# Editing a minibinder against isochorismatase

On the surface of an isochorismatase from Pseudomonadota, a serine sits where a loop turns into a helix. Polar and charged residues lead up to it, and alanines, leucines and an isoleucine lie along the helix beyond. This was the site for a series of variants of a 72-residue minibinder.

Target sequence: MLDLDNARGGFIGSHPFGRRPALVVIDFQRAFTDPDVSPLASDCAPAIAQANRLIQAMRGRGPVVFTVVGYDGNHGDGGCFHRKCPPLKDLVRGSAGCALDERLDYDAATDVLLHKTQASAFFGTPLAAMLAHAGCDAVLIAGCTTSGCVRASAVDAMQHGFPPFVAQDAVTDRSAAQHLSNLIDLKSKYAEVLPTDALLPLLLNPTA

Starting binder: SAELLAVVRAQIAERESDPERGTFPPSDPDDARAVAEILGRALAAGDDEALQLALDLLTQEGLQQVADHLEQ

Predicted starting complex, target first:
């Protein structure tokens, strides 16, 4: 149990892994991974390496979806998020900051790239409909940041009826404390939180 | 606390055989203090899963920064 007070409140359940997981890789784009591109960037290399292990394991087993944050050049679609985080205004669609990090094992022939303007990968996107159409019964989550788009997306996955499984070492954040606090909250209330080494056997042997 | 410091030092010693494990050093001394507080709350609550989650995610350098903070 991650929190004894939450456990006394009844936050003690778990999600079944299911038979048809999807992988959602959130916002591993150059603005968030390359400090030469944006002040929003952090060192995502260890998390990207773990995400690639999940991506390779998903081949032939289910959908792999990548998200990027990007906006219209006139900034009309930025909303309150632009006000809260002004560097996002630089993420004009087609700019270097909106490009997926080249270290990802992205396959344009089979993987889906979703554009979003807000934190959750589910908000204002076709993601829920796509996963429902594919018959998915769980969502694995990798990406950045743990406290931001990852957390928002994991909560929305559960709210759309897709049990979320956060790969704890394939998500990353700007600070260790934010990363840890948000993983504890996610594990307590919303998601399963597991290392990639624990998730890989579940993908390969889905009867568990 | 002395108990928390002992737990962190034990993890540092265990990690000597796998020094590349973990993904996070704290970004500054305030971050290290905040991490130590999270670990302390998990330890005090007897929440072994939260404690081990946090210990597993820190690099060797990150664990040392937390230990240094606790030694002050």
């Amino acid at each position: 149990m991650l929190d004894l007070d939450n456990a006394r409140g009844g936050f003690i359940g778990s999600h079944p892994f299911g038979r048809r997981p999807a992988l959602v890789v959130i916002d591993f784009q150059r603005a968030f991974t390359d400090p030469d591109v944006s002040p929003l960037a952090s060192d995502c290399a260890p998390a990207i390496a773990q995400a690639n292990r999940l991506i390779q394991a998903m081949r032939g087993r289910g959908p792999v979806v990548f998200t990027v944050v990007g906006y219209d050049g006139n900034h009309g679609d930025g909303g309150c998020f632009h006000r809260k985080c002004p560097p996002l205004k630089d993420l004009v669609r087609g700019s270097a900051g909106c490009a997926l990090d080249e270290r990802l094992d992205y396959d344009a022939a089979t993987d889906v790239l979703l554009h979003k303007t807000q934190a959750s990968a589910f908000f204002g996107t076709p993601l829920a409909a796509m996963l429902a159409h594919a018959g998915c019964d769980a969502v694995l989550i990798a990406g950045c940041t743990t406290s931001g788009c990852v957390r928002a997306s994991a909560v929305d996955a559960m709210q759309h009826g897709f049990p979320p499984f956060v790969a704890q070492d394939a998500v990353t954040d700007r600070s260790a404390a934010q990363h840890l606090s948000n993983l504890i909250d996610l594990k307590s209330k919303y998601a399963e939180v597991l290392p990639t080494d624990a998730l890989l056997p579940l993908l390969l042997n889905p009867t568990a | 606390s002395a108990e928390l410091l002992a737990v962190v030092r034990a993890q540092i010693a265990e990690r000597e055989s796998d020094p590349e494990r973990g993904t996070f050093p704290p970004s500054d001394p305030d971050d290290a203090r905040a991490v130590a507080e999270i670990l302390g709350r998990a330890l005090a609550a007897g929440d072994d899963e939260a404690l081990q989650l946090a210990l597993d995610l820190l690099t060797q350098e990150g664990l040392q920064q937390v230990a240094d903070h606790l030694e002050q």

Nothing was measured in a lab, and every structure and binding outcome here was computed. Each round was compared with the parent sequence, meaning the best design up to that point.

## Round 1: Asp31Val

Set against the parent sequence, Asp31Val was predicted to bind more weakly. Asp31, in the binder's second helix, had hydrogen-bonded to the target's Ser175 and the backbone of Ala176 and Ala177. The variant could not be docked reliably, but valine's side chain cannot make those bonds, which probably explained the loss.

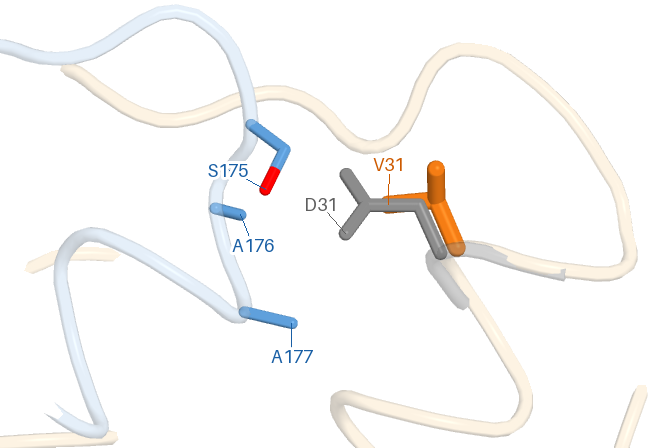
Asp31Val laid onto the parent's pose, with the old side chain gray, the new one orange, and target Ser175, Ala176 and Ala177 blue. In every panel, a dashed line is a polar contact in that particular model; only those that persist from model to model count as bonds in the text.

## Round 2: Phe24Lys

Phe24Lys likely made the design a tighter binder, and it was kept. In a binder loop, Phe24 had rested against target Thr172, Asp173, Ser175, Ala176 and His179. Lysine lay along the target from Asp173 to Ala176 and hydrogen-bonded to the Asp173 backbone. A slimmer, flexible chain may have fitted this polar loop better than a ring.

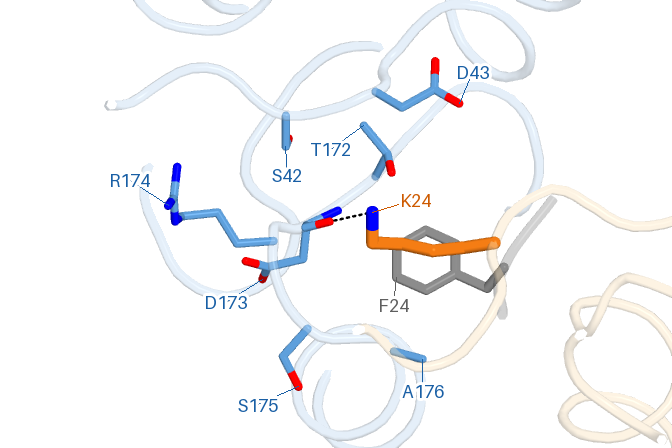
Phe24Lys beside the target stretch from Thr172 to Ala176.

## Round 3: Ala34Gly/Leu53Lys

The Ala34Gly/Leu53Lys variant was expected to bind far less avidly than the parent sequence. Binder Ala34 had only grazed target Ala177, while Leu53, in the binder's third helix, had leaned on target Gln168 and Leu183. No trustworthy placement emerged for the variant. Glycine may have loosened the second helix, or lysine may have brought a charge onto a greasy surface.

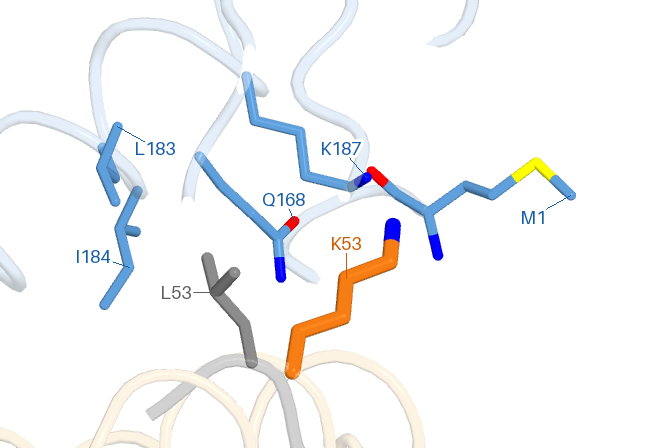
Leu53Lys overlaid on the parent's pose, near target Gln168, Leu183 and Ile184.

## Round 4: Ile38Leu

Taking on Ile38Leu brought a predicted loss of binding. From the binder's second helix, isoleucine had touched target Ala177, whereas leucine reached Leu180, Ser181 and Ile184. The new contacts looked reasonable and did not explain the result.

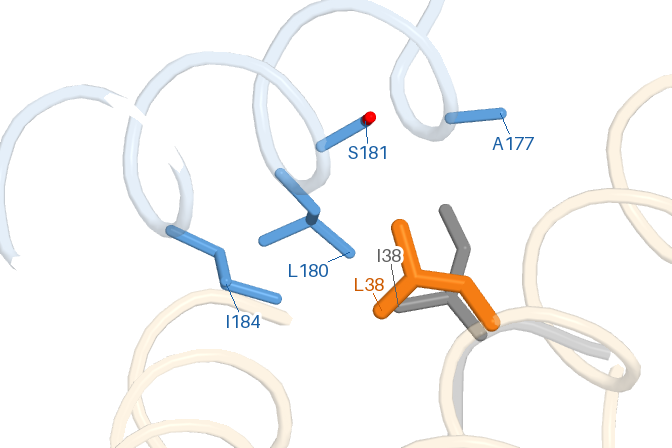
Ile38Leu with target Ala177, Leu180, Ser181 and Ile184.

## Round 5: Glu49Arg

The Glu49Arg edit compromised computed affinity. Glu49, in the binder's third helix, had lain against target Met1, and arginine found no lasting partner. Either the lost contact or the reversed charge could have been responsible.

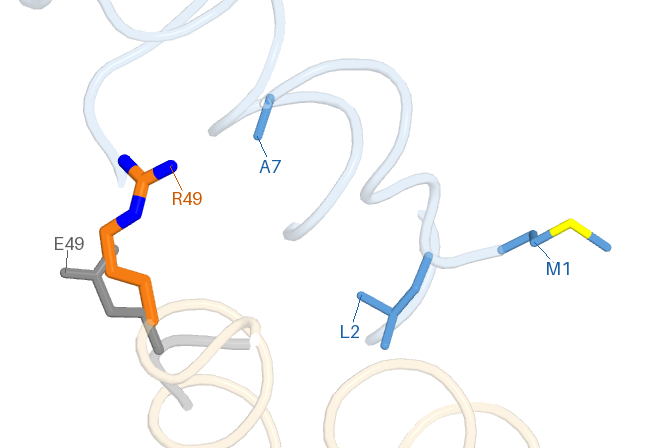
Glu49Arg near target Met1 and Leu2.

## Round 6: Pro26Val/Ala54Phe

With Pro26Val/Ala54Phe, modelled binding appeared greatly diminished. Binder loop position 26 brushed target Ala176 before and after. In the third helix, Ala54 had met target Leu180, and phenylalanine reached Ile184 as well. Binder Lys24 also shifted, trading its packing against target Asp173 and Arg174 for contact with His179 and a hydrogen bond to Thr172. The ring may have crowded the interface, or the loop may have needed proline's stiffness.

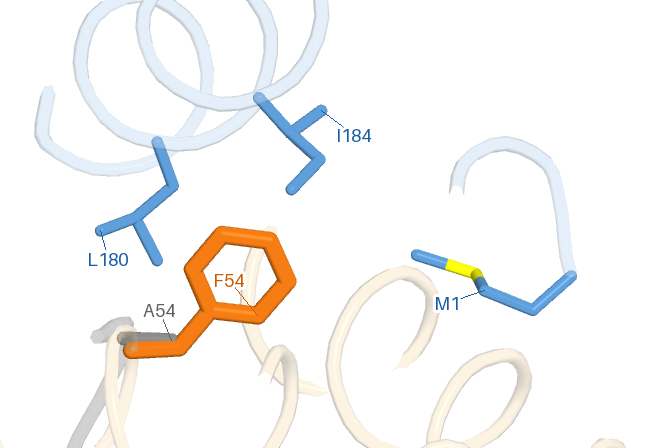
Ala54Phe with target Met1, Leu180 and Ile184.

## Round 7: Gly46Met

Compared with the parent sequence, Gly46Met was predicted to bind far more weakly. Gly46, in the loop between the binder's second and third helices, had made only glancing contact with target Leu4, and the variant had no dependable bound structure. Glycine allows backbone angles that other residues resist, so the turn itself may have suffered.

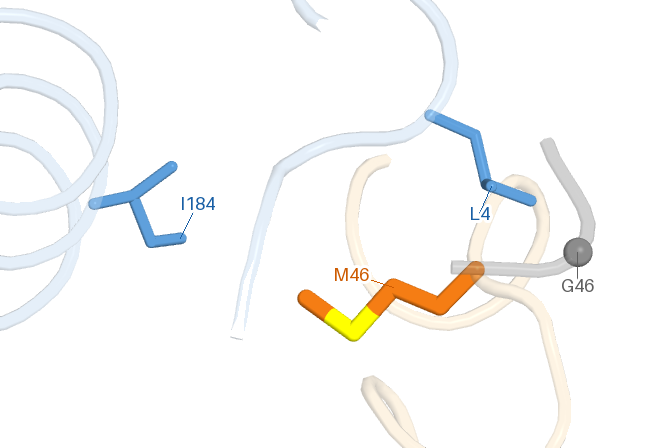
Gly46Met superimposed on the parent's pose, near target Leu4 and Ile184.

## Round 8: Ser27Trp/Asp31Trp

Ser27Trp/Asp31Trp likely made the design a much looser binder. Ser27, in a binder loop, had skimmed target Arg174, while Asp31 had bonded to the target from Ser175 to Ala177. The variant's placement was uncertain. Losing the aspartate was a plausible cause, as in round 1, though either bulky ring could also have got in the way.

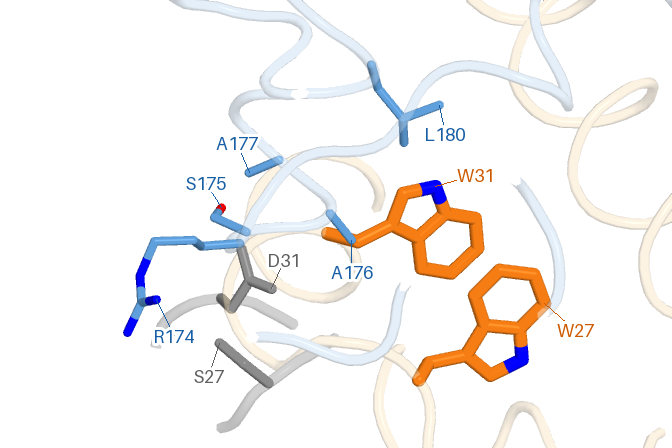
Ser27Trp/Asp31Trp laid onto the parent's pose, beside target Arg174, Ser175, Ala176 and Ala177.

## Round 9: Asp47Tyr

The Asp47Tyr variant was expected to bind less avidly than the parent sequence. Binder loop residue Asp47 had hovered at the edge of target Leu2, Asp3 and Leu4. Tyrosine settled against target Asp3 and hydrogen-bonded to Ser188, apparent gains that left the decline unexplained.

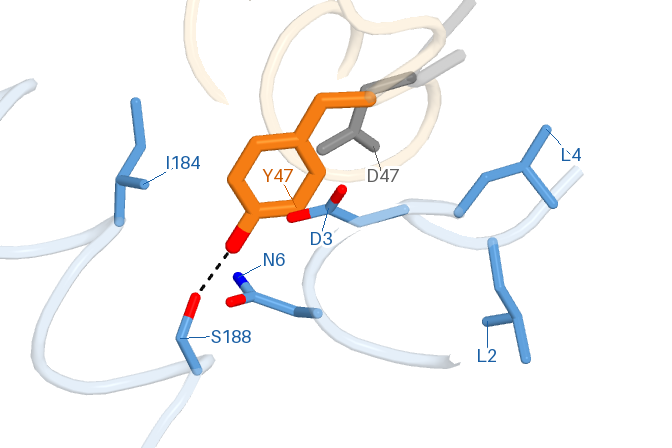
Asp47Tyr with target Leu2, Asp3, Leu4 and Ser188.

## Round 10: Ala50Ser/Leu57Val

Taking on Ala50Ser/Leu57Val gave a predicted improvement in binding, and both edits joined Lys24 in the parent sequence. In the binder's third helix, Ser50 kept alanine's contact with target Ile184, while Val57 held on to target Gln168 and Leu180 but let go of Leu183.

Elsewhere, binder Glu49 reached target Lys187. Binder Lys24 stopped packing against target Asp173 and Arg174, but touched His179 and hydrogen-bonded to the Arg174 backbone. The smaller valine may have let the binder settle differently, although neither edit was tested alone.

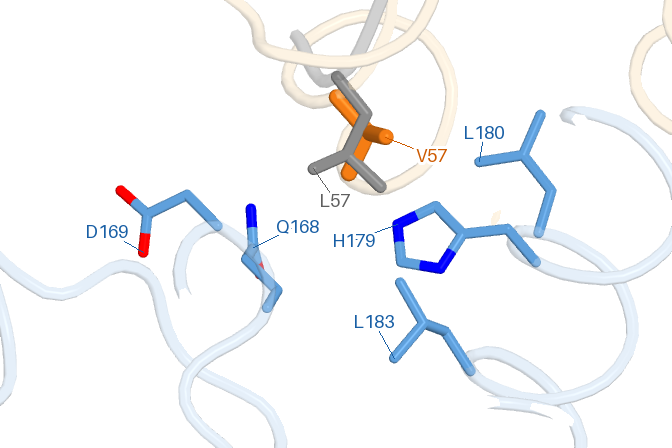
Leu57Val among target Gln168, His179, Leu180 and Leu183.

## Round 11: Thr23Leu/Ser50Glu

Thr23Leu/Ser50Glu lowered computed affinity. Binder loop position 23 left target Pro46 and Asp169 for Thr172, Asp173, Ala176 and His179. Binder Glu50 retained target Ile184, adding Leu2 and a hydrogen bond to the Asp3 backbone. Other gains included a salt bridge from binder Arg21 to target Asp169. However, binder Lys24 lost its backbone bonds to target Asp173 and Arg174, so leucine may have intruded on its neighbour's space.

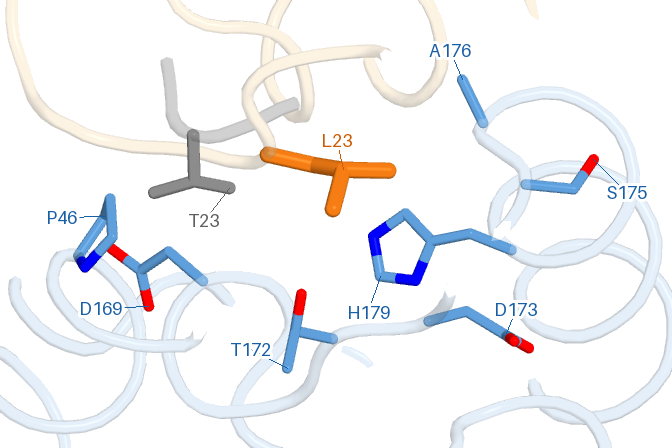
Thr23Leu with target Pro46, Asp169, Thr172, Asp173, Ala176 and His179.

## Round 12: Lys24Ile

With Lys24Ile, modelled binding appeared enhanced, and the edit was carried forward. Isoleucine gave up lysine's hydrogen bonds to the target backbone and nestled against Asp173, Ala176 and His179. Binder Val57 also gained target His179, while binder Glu49 lost target Lys187. A compact nonpolar chain perhaps fitted here better than either the bulky phenylalanine or the mobile lysine.

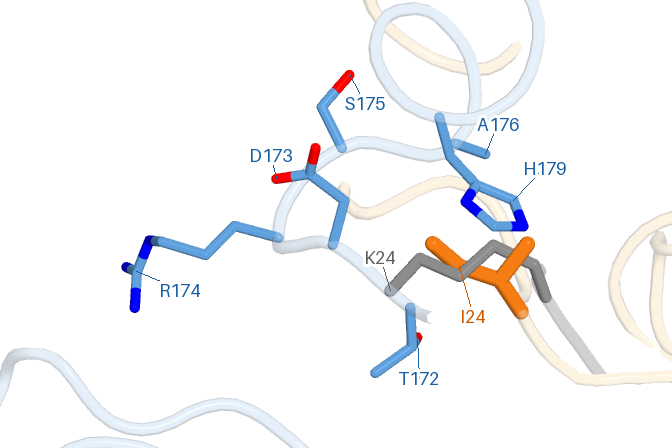
Lys24Ile beside target Asp173, Arg174, Ala176 and His179.

## Round 13: Asp31Lys

Against the parent sequence, Asp31Lys came out far weaker in predicted binding. The aspartate's bonds to target Ser175, Ala176 and Ala177 vanished, and lysine held no stable contact. Binder Val35 and Val57 also lost target Leu180, though binder Leu58 picked it up. The start of a helix exposes backbone NH groups with a partial positive charge, which probably suited aspartate and disfavored lysine.

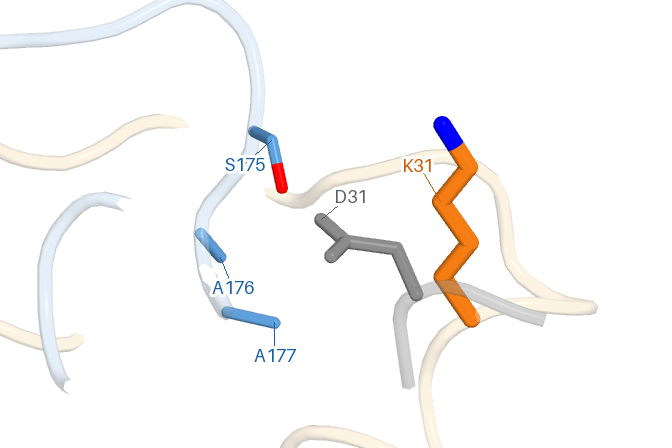
Asp31Lys at target Ser175, Ala176 and Ala177.

## Round 14: Val35Asn/Ile38Tyr

Val35Asn/Ile38Tyr likely produced a much looser binder. In the binder's second helix, both original residues had covered target Ala177 and Leu180, with Val35 also touching Ala176. The variant yielded no convincing complex. Asparagine may have been too polar for this patch, tyrosine too large, or both.

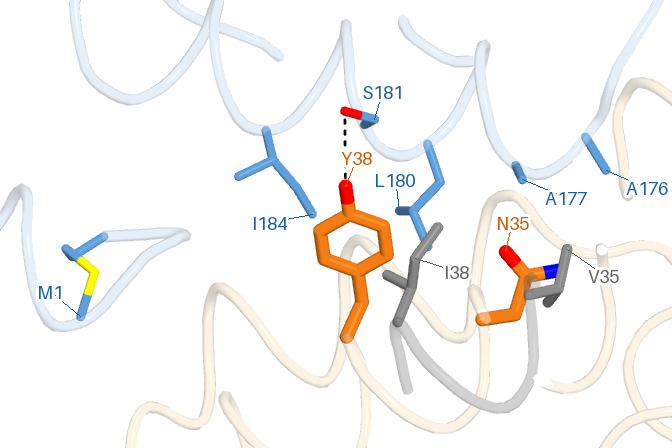
Val35Asn/Ile38Tyr overlaid on the parent's pose, facing target Ala176, Ala177 and Leu180.

## Round 15: Ile24Thr/Leu53Ala

The Ile24Thr/Leu53Ala variant was expected to bind far less avidly than the parent sequence. Binder Thr24 hydrogen-bonded to target Thr172 but kept only Ala176 of isoleucine's partners. Binder Leu53 had spanned target Gln168, Leu183, Ile184 and Val193, whereas alanine scarcely reached Gln168. Binder Ser50 lost target Ile184 too. Reduced nonpolar packing at either edited position could have accounted for the drop.

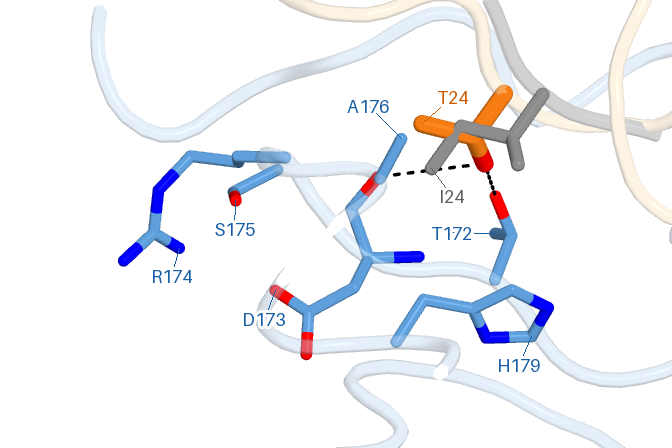
Ile24Thr with target Thr172, Asp173, Ala176 and His179.

## Round 16: Ile24Arg/Ser50Arg

Taking on Ile24Arg/Ser50Arg led to a large predicted loss of binding. Binder Arg24 exchanged isoleucine's packing for contact with target Arg174 and hydrogen bonds to the Asp173 and Arg174 backbone. Binder Arg50 stayed on target Ile184 and formed a salt bridge with Asp3, while binder Asp31 stopped packing against target Ala176. The polar gains may not have repaid the cost of confining long, charged chains.

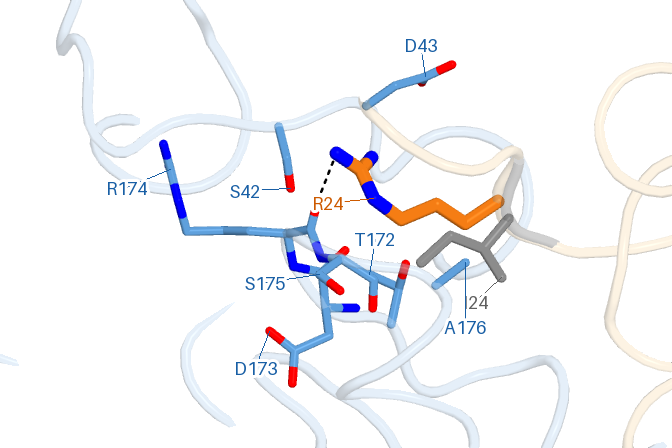
Ile24Arg beside target Asp173, Arg174, Ser175 and Ala176.

## The best design: Phe24Ile/Ala50Ser/Leu57Val

The round 12 variant ranked highest, with predicted binding far better than the starting design's and a confidently modelled interface.

Final binder: SAELLAVVRAQIAERESDPERGTIPPSDPDDARAVAEILGRALAAGDDESLQLALDVLTQEGLQQVADHLEQ

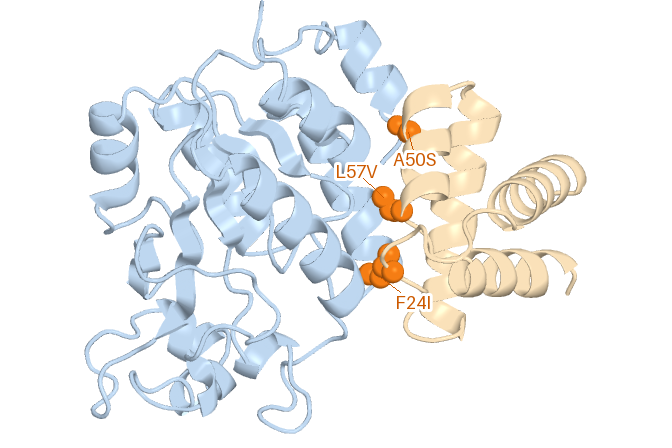
The whole complex, with the target pale blue, the binder pale orange and the Phe24Ile/Ala50Ser/Leu57Val side chains as orange spheres.

## What this target wants from a binder

The predictions favored an aspartate at binder position 31, bonded to target Ser175 and the backbone at the start of the adjoining helix. Along that helix they favored modest nonpolar side chains: binder Val35 and Ile38 over target Ala177 and Leu180, binder Ala54 against Leu180, and binder Leu53 across target Leu183, Ile184 and Val193. At binder position 24, compact isoleucine outranked lysine, which had outranked phenylalanine. Binder Ser50 and Val57 were favored as a pair.

The predictions argued against replacing the binder's Asp31, and against the changes tried at Gly46, Asp47 and Glu49 on its rim. Every variant that introduced an aromatic ring, or a charge at position 50 or 53, fared worse, though most carried a second edit. Extra hydrogen bonds and salt bridges were no guarantee of progress, and the designs predicted to bind best kept the aspartate anchor with compact packing around it.